A tyrosine on an early strand is the only aromatic residue in the binding site of this target, a cupin domain-containing protein from Pseudonocardia. The rest of the site mixes aliphatic side chains, proline-bearing loops, charged groups and accessible backbone.

Target sequence: MAERATVVGKPDTGEYASIQGQALTPMITAETAGSHRISGGSVRMPPGGVSRTHVHAESDIIVAVVSGEAATVVWQDGEPTVLPHSVEEMCYVPAGIPHCAVNLSLTEPVFALEFRTDPKFNEDVVLRPELEEQARAVVGELRAAPVPVD

Starting binder, a 73-residue minibinder with three helices: VSETEKQFVELTERMLEVMYRMEDAKSKEELREAYEEYLRIFDEYDELYEKNGGLTPESQRRIRVALLARRRQ

Here is the predicted structure of the unmutated complex.
């Protein structure tokens, strides 16, 4: 583990696809900065991208979109709810809440910063495959059809 | 890294490459083709994930470390 230091987190750790299907670049983690209670990095989703439906078993998440059009679909009362969030807004996802991330655009990527109470960044993911049918139905409604054509 | 974890690493690498193809698509046809592969990879991942009974935090760490090691020079 890295010694704790005040640092500027840089995107030079490399990008990888998470098990929930988003391109992640860790910047501040236990490994890079010695953080004990938080981590942060960037998230990219291509045009048309949708993450797998999942929970973070023990970590809270904040997402801040820097560019692009995003929504988070959440299951809090047995039904999926769509929460769009704009560039100047943040989306809070508590631990244990099933959700998926949606790029609302078929032409522009989403770039966001993501902050987590897991210092190791994205190691507590549990996929919820049983929710994927509902997730795909909701995403189809958001896009007003199966994959629109212009 | 177990044999199953290697399978997850391979699928995840394919996922990232397909995500780059989606981002770089020059037409709706290219995007559609890449998106279809993106969904097929998710289906393969779901099958492996359920067969394995999920992924422990330690497995998730090993997979991440393996993926990031390939990005270093």
């Amino acid at each position: 583990m890295a010694e704790r230091a005040t640092v500027v987190g840089k995107p030079d750790t490399g990008e990888y696809a998470s098990i929930q299907g988003q391109a992640l670049t860790p910047m501040i983690t236990a490994e890079t900065a010695g953080s004990h209670r938080i981590s942060g990095g960037s998230v990219r989703m291509p045009p048309g991208g949708v993450s797998r439906t999942h929970v973070h078993a023990e970590s809270d998440i904040i997402v801040a979109v820097v560019s692009g059009e995003a929504a988070t679909v959440v299951w809090q009362d047995g039904e999926p709810t769509v929460l769009p969030h704009s560039v100047e807004e943040m989306c809070y996802v508590p631990a244990g809440i099933p959700h998926c991330a949606v790029n609302l655009s078929l032409t522009e990527p989403v770039f966001a910063l993501e902050f987590r109470t897991d210092p190791k960044f994205n190691e507590d993911v549990v996929l919820r495959p049983e929710l994927e049918e509902q997730a795909r139905a909701v995403v189809g409604e958001l896009r007003a059809a199966p994959v629109p054509v212009d | 890294v177990s044999e199953t974890e290697k399978q997850f690493v391979e699928l995840t690498e394919r996922m990232l490459e397909v995500m780059y193809r989606m981002e770089d698509a020059k037409s709706k046809e290219e995007l559609r083709e890449a998106y279809e592969e993106y969904l097929r990879i998710f289906d393969e991942y779901d099958e492996l994930y359920e067969k394995n009974g999920g992924l422990t935090p330690e497995s998730q760490r090993r997979i991440r470390v393996a993926l990031l090691a390939r990005r270093r020079q």

All structures and outcomes here are computational predictions, untested by experiment. Each variant is built on and compared with the parent sequence, the best design up to that point, and its substitutions are kept only if it ranks higher.

## Variant 1: F42H

F42H ranks about level with the parent sequence. In the binder's second helix, Phe42 rests against target Gly21 and Arg52, and histidine keeps only the Arg52 contact. Trading one ring for a more polar one appears to offer no net benefit.

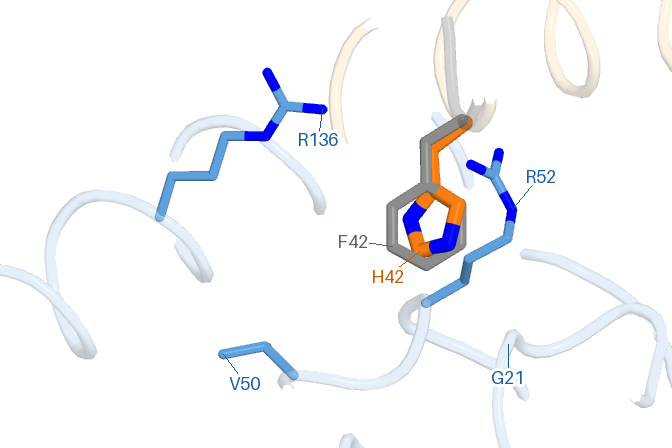
F42H near target Gly21, Val50 and Arg52, with the old side chain gray, the new one orange and target residues blue. Only one of the repeated predictions is pictured each time, with dashes for its possible hydrogen bonds; the text follows the consensus of the predictions, so the two can differ.

## Variant 2: R64I

Predicted affinity holds steady with R64I. Arg64, in the binder's third helix, lies against target Tyr16 and forms salt bridges with target Glu31 and Glu123. Isoleucine retains the tyrosine contact without either bridge, suggesting that these charge pairs add little.

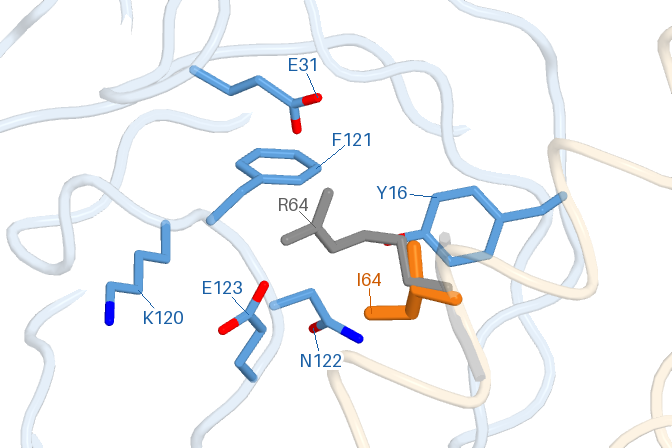
R64I with target Tyr16, Glu31 and Glu123.

## Variant 3: F42Q

F42Q ranks higher and becomes the parent sequence. Glutamine still touches target Arg52 and adds a hydrogen bond to the backbone of target Val50. Nearby, binder Asp46 now meets target Pro129 and approaches the like-charged Glu132. Either the new bond or the removal of a bulky ring could account for the gain.

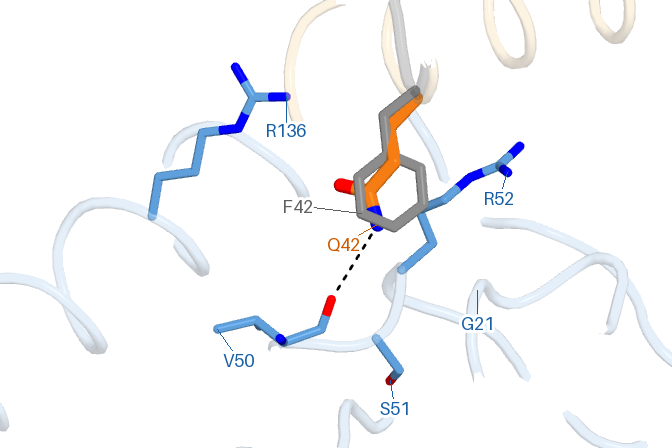
F42Q beside target Gly21, Val50 and Arg52.

## Variant 4: L55R

With L55R, computed binding goes down. Leu55 sits in a binder loop against target Ile19, and arginine reaches the same residue. A charged group is probably a poorer neighbor for this hydrophobic side chain.

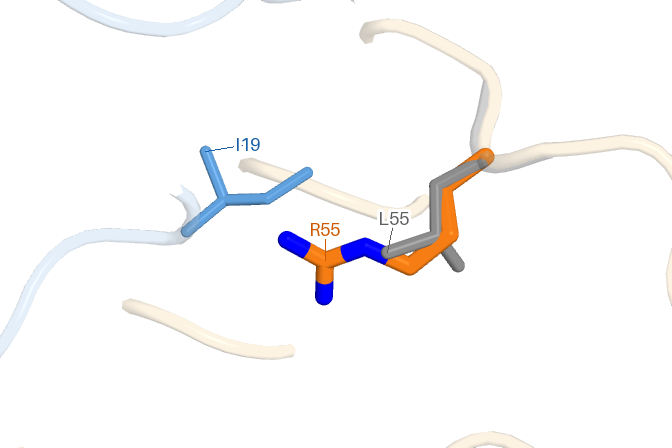
L55R next to target Ile19.

## Variant 5: D46N+L67A+R71Q

Predicted affinity rises with D46N+L67A+R71Q, and all three substitutions are carried forward. In the binder's second helix, Asn46 stays on target Pro129, giving up a salt bridge to target Arg52 but also ending the like-charge encounter with Glu132. In the third helix, Ala67 replaces a leucine that only grazed the target, and Gln71 preserves the hydrogen bond to the backbone of target Glu15. Relief of repulsion is plausible, although no single substitution can be credited.

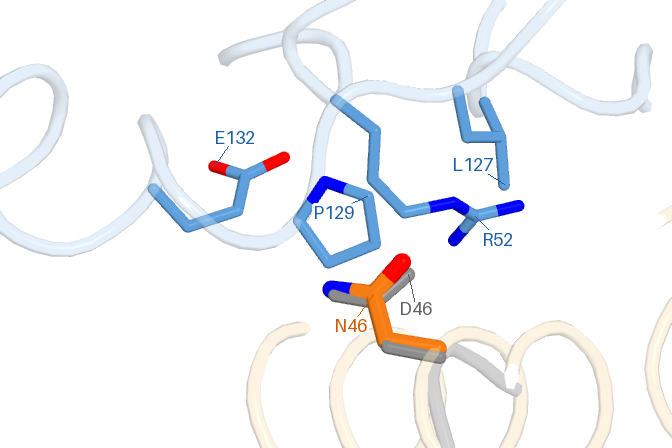
D46N among target Arg52, Pro129 and Glu132.

## Variant 6: M19Y

Predicted binding is weaker with M19Y. Met19, in the binder's first helix, fits among target Ala17, Gln22, Ala23 and Pro46. Tyrosine loses Ala17 but adds hydrogen bonds to the target backbone at Gly21 and Arg44, while binder Tyr38 loses touch with target Gly49. Despite the new bonds, a rigid ring may suit this space less well than flexible methionine.

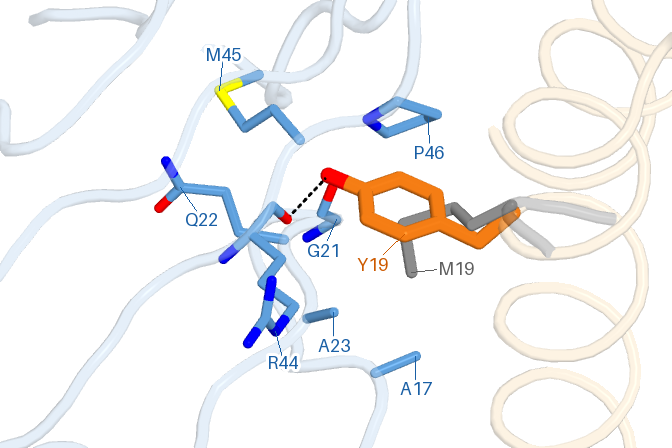
M19Y with target Ala17, Gly21, Gln22, Ala23, Arg44 and Pro46.

## Variant 7: Q42G

Q42G leaves the ranking essentially unchanged, so the binder keeps Gln42. Glycine loses the hydrogen bond to target Val50 and hardly reaches Arg52. The earlier gain at this position may therefore owe more to removing a ring, which histidine did not do, than to making that bond.

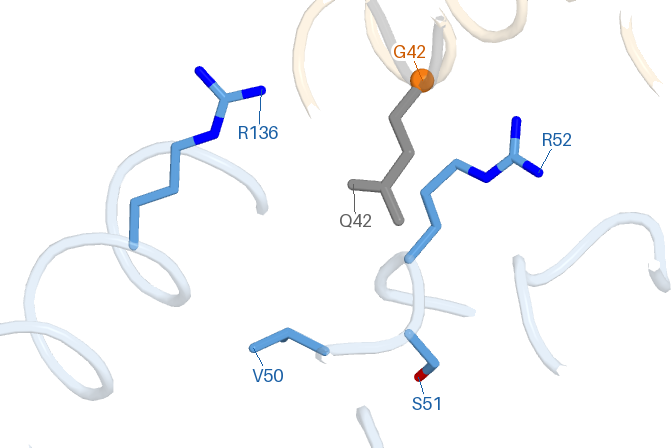
Q42G near target Val50, Ser51 and Arg52.

## Variant 8: Q73S

Computed binding stays about the same with Q73S. This is the binder's last residue, and neither glutamine nor serine makes lasting contact with the target.

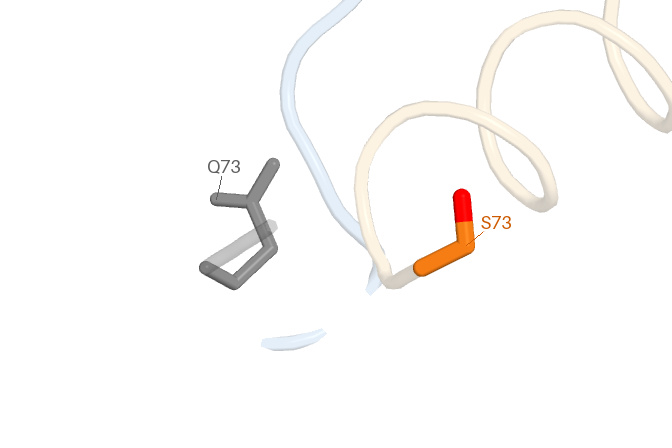
Q73S, with the old binder laid onto the new pose and no target residue close enough to draw.

## Variant 9: L31Y

L31Y increases predicted affinity and joins the parent sequence. Leu31, in the binder's second helix, touches target Leu106, whereas tyrosine lies against target Pro47 and hydrogen bonds to its backbone. Aromatic rings pair well with proline, and the hydroxyl likely helps fix the arrangement. Elsewhere, binder Met15 gains contact with target Gly21, binder Glu23 meets target Pro109, and binder Gln42 hydrogen bonds to target Arg52.

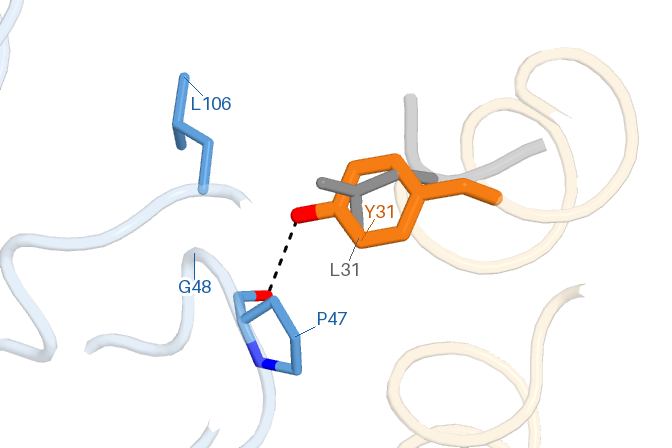
L31Y with target Pro47, Gly48 and Leu106.

## Variant 10: R32A

R32A makes no appreciable difference to predicted affinity. Although it directly follows binder Tyr31, this position has no stable target contact as either arginine or alanine.

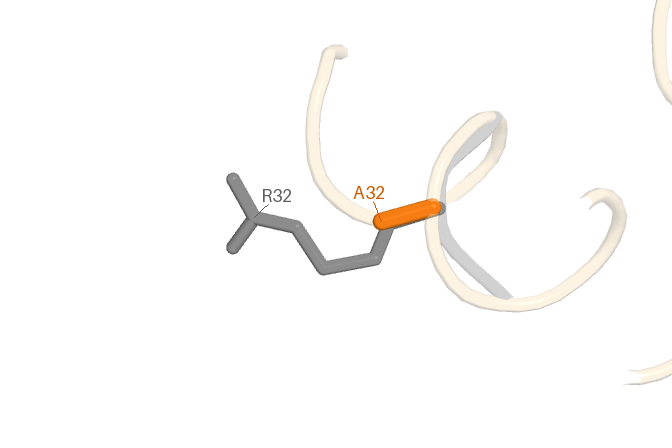
R32A, with no target residue near enough to show.

## Variant 11: Y31R+L55N+R64L

Predicted affinity falls sharply with Y31R+L55N+R64L. Binder Arg31 loses the tyrosine's hold on target Pro47, and Asn55 only brushes target Ile19. Binder Leu64 remains on target Tyr16 without the salt bridges. Since isoleucine was tolerated at position 64, the other two substitutions are the likelier causes, though their effects are not separated.

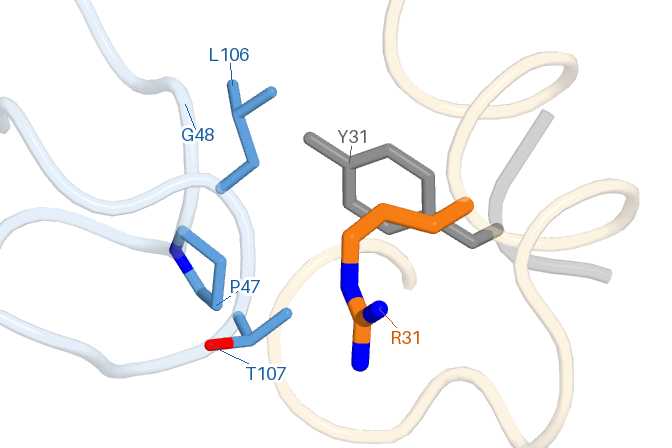
Y31R near target Pro47, Leu106 and Thr107.

## Variant 12: Y49L

Y49L ranks far lower. Tyr49, in the binder's second helix, covers target Ile19 and Leu127 and hydrogen bonds to the Leu127 backbone. Leucine touches both residues but cannot make that bond. Binder Tyr45 also loses target Leu127, and binder Gln42 loses its bond to target Arg52. Hydrophobic contact alone seems unable to replace the tyrosine's reach and hydroxyl.

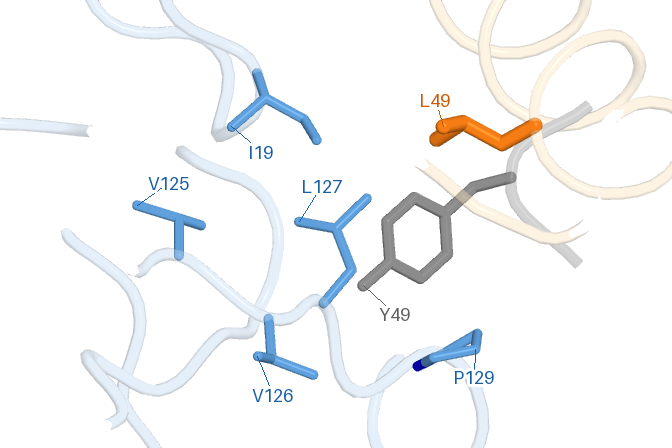
Y49L beside target Ile19 and Leu127.

## Variant 13: Y49F+Q60R+R61K

Computed binding goes down for Y49F+Q60R+R61K. Binder Phe49 keeps the ring contacts but lacks the bond to target Leu127. In the third helix, Arg60 retains the backbone bond to target Val125 while losing target Ile19 and Glu123, and Lys61 shifts the salt bridge from target Glu123 to Glu31. The result fits a role for the hydroxyl at position 49, but any of the three could contribute.

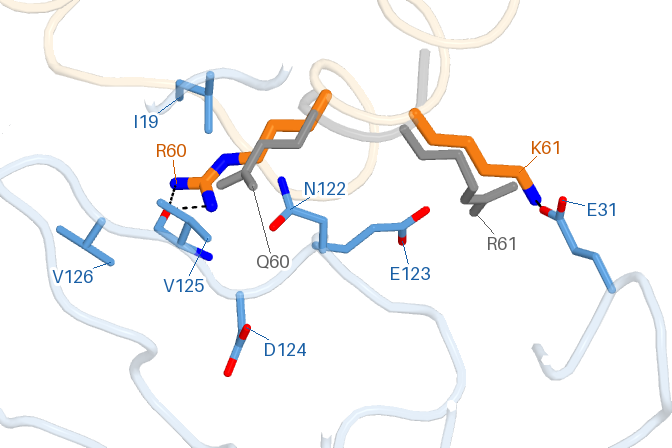
Q60R and R61K with target Ile19, Glu31, Glu123 and Val125.

## Variant 14: Y45F

Y45F ranks alongside the parent sequence. In the binder's second helix, both rings lie against target Ile19, Arg52 and Leu127. Unlike Tyr49, binder Tyr45 makes no hydrogen bond to the target, which probably explains why its hydroxyl is dispensable.

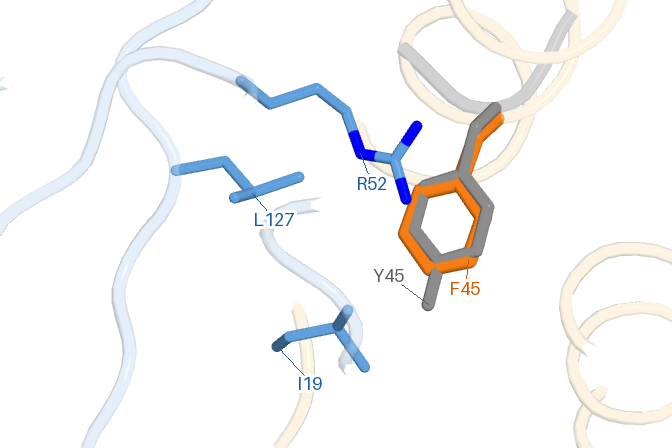
Y45F among target Ile19, Arg52 and Leu127.

## Variant 15: T12A+L16F+Y49E

With T12A+L16F+Y49E, predicted affinity decreases. In the binder's first helix, Ala12 nearly loses contact with target Ala17, while Phe16 keeps the leucine's contacts with target Glu15 and Tyr16. Binder Glu49 still touches target Leu127 but loses the backbone bond and target Ile19. Placing a charge on this hydrophobic patch is a likely cost, though it is not tested alone.

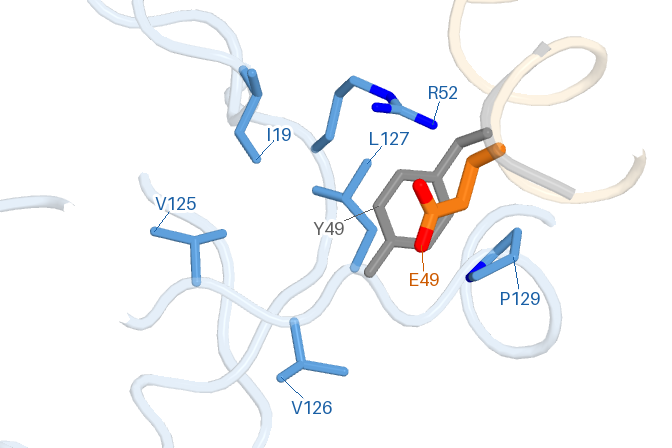
Y49E near target Ile19, Arg52 and Leu127.

## Variant 16: R72K

Predicted binding is much the same with R72K. Arg72, at the end of the binder's third helix, hydrogen bonds to the backbone of target Thr13, whereas lysine merely skims that loop. This peripheral bond appears to matter little.

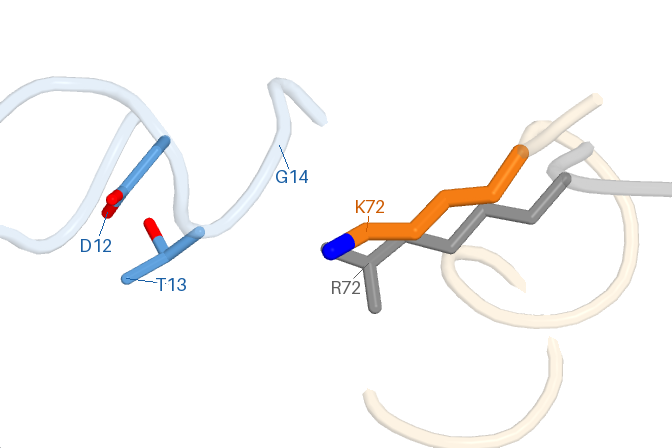
R72K beside target Asp12, Thr13 and Gly14.

## Variant 17: T12S

T12S has no clear effect on computed binding. Binder Thr12 rests on target Ala17, and serine instead hydrogen bonds to that residue's backbone. One modest interaction may simply offset the other.

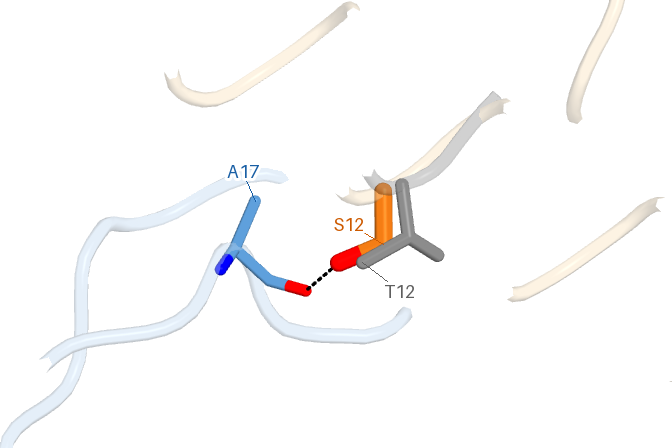
T12S next to target Ala17.

## Variant 18: L16D+E23D+Y49L

L16D+E23D+Y49L ranks much lower. The binder cannot be placed reliably on the target, so there are no new contacts to interpret. In the parent sequence, Leu16 lies against target Glu15 and Tyr16, and Glu23 pairs with target Arg44. Aspartate might be repelled at the first position and fall short at the second, but Y49L was already very costly alone.

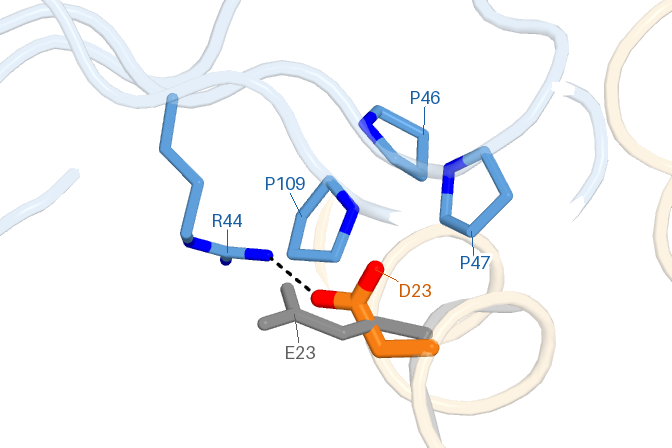
E23D with target Arg44, Pro46, Pro47 and Pro109.

## Variant 19: E23Y+N46Q+R61N

Predicted binding is far weaker with E23Y+N46Q+R61N. Binder Tyr23 spreads over target Met45, Pro46, Pro47 and Pro109 but forfeits the salt bridge to Arg44. Binder Asn61 still touches target Glu123 without a charge pair, and Gln46 adds a hydrogen bond to target Arg52. The lost salt bridges may outweigh the new contacts, though the cost cannot be assigned to one substitution.

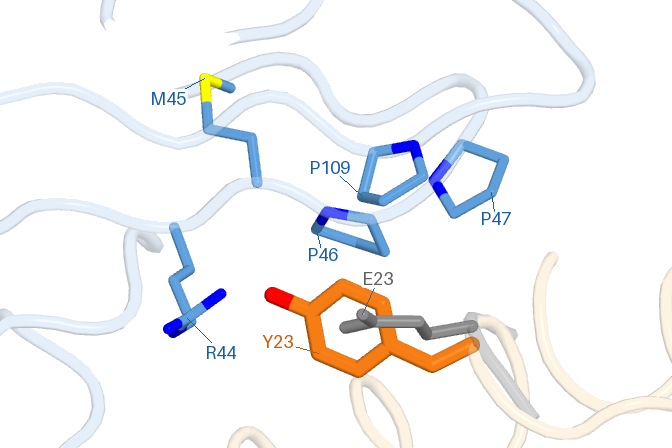
E23Y among target Arg44, Met45, Pro46, Pro47 and Pro109.

## The final design and what the target wants

The best design is variant 9, which carries L31Y+F42Q+D46N+L67A+R71Q. It ranks far higher than the starting binder, and its interface is predicted with confidence.

Final sequence: VSETEKQFVELTERMLEVMYRMEDAKSKEEYREAYEEYLRIQDEYNELYEKNGGLTPESQRRIRVAALARQRQ

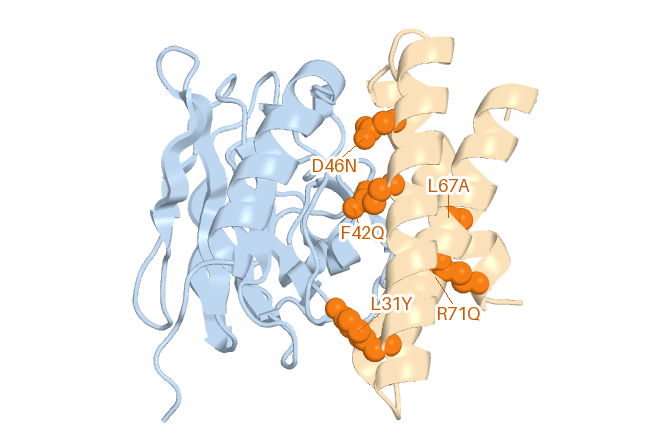
The whole final complex, with the target pale blue, the binder pale orange and side chains that differ from the start as orange spheres.

The predictions favor side chains that cover a nonpolar patch while hydrogen bonding to the adjacent backbone. The clearest cases are binder Tyr49, on target Ile19 and Leu127, and binder Tyr31, on target Pro47. Around them, the binder does best with flexible methionine at 19, hydrophobic leucine at 55 and a residue without a ring at 42. Either tyrosine or phenylalanine serves at 45.

With less certainty, because the evidence comes from combined substitutions, the predictions favor neutral Asn46 near target Glu132, Gln60 against target Ile19 and Val125, and the salt bridges from binder Glu23 and Arg61 to target Arg44 and Glu123. Binder positions 12, 32, 64, 72 and 73 tolerate the single substitutions tried. The changes to avoid are replacing Tyr31 or Tyr49, putting a bulky ring at binder position 19, and bringing a charge against target Ile19.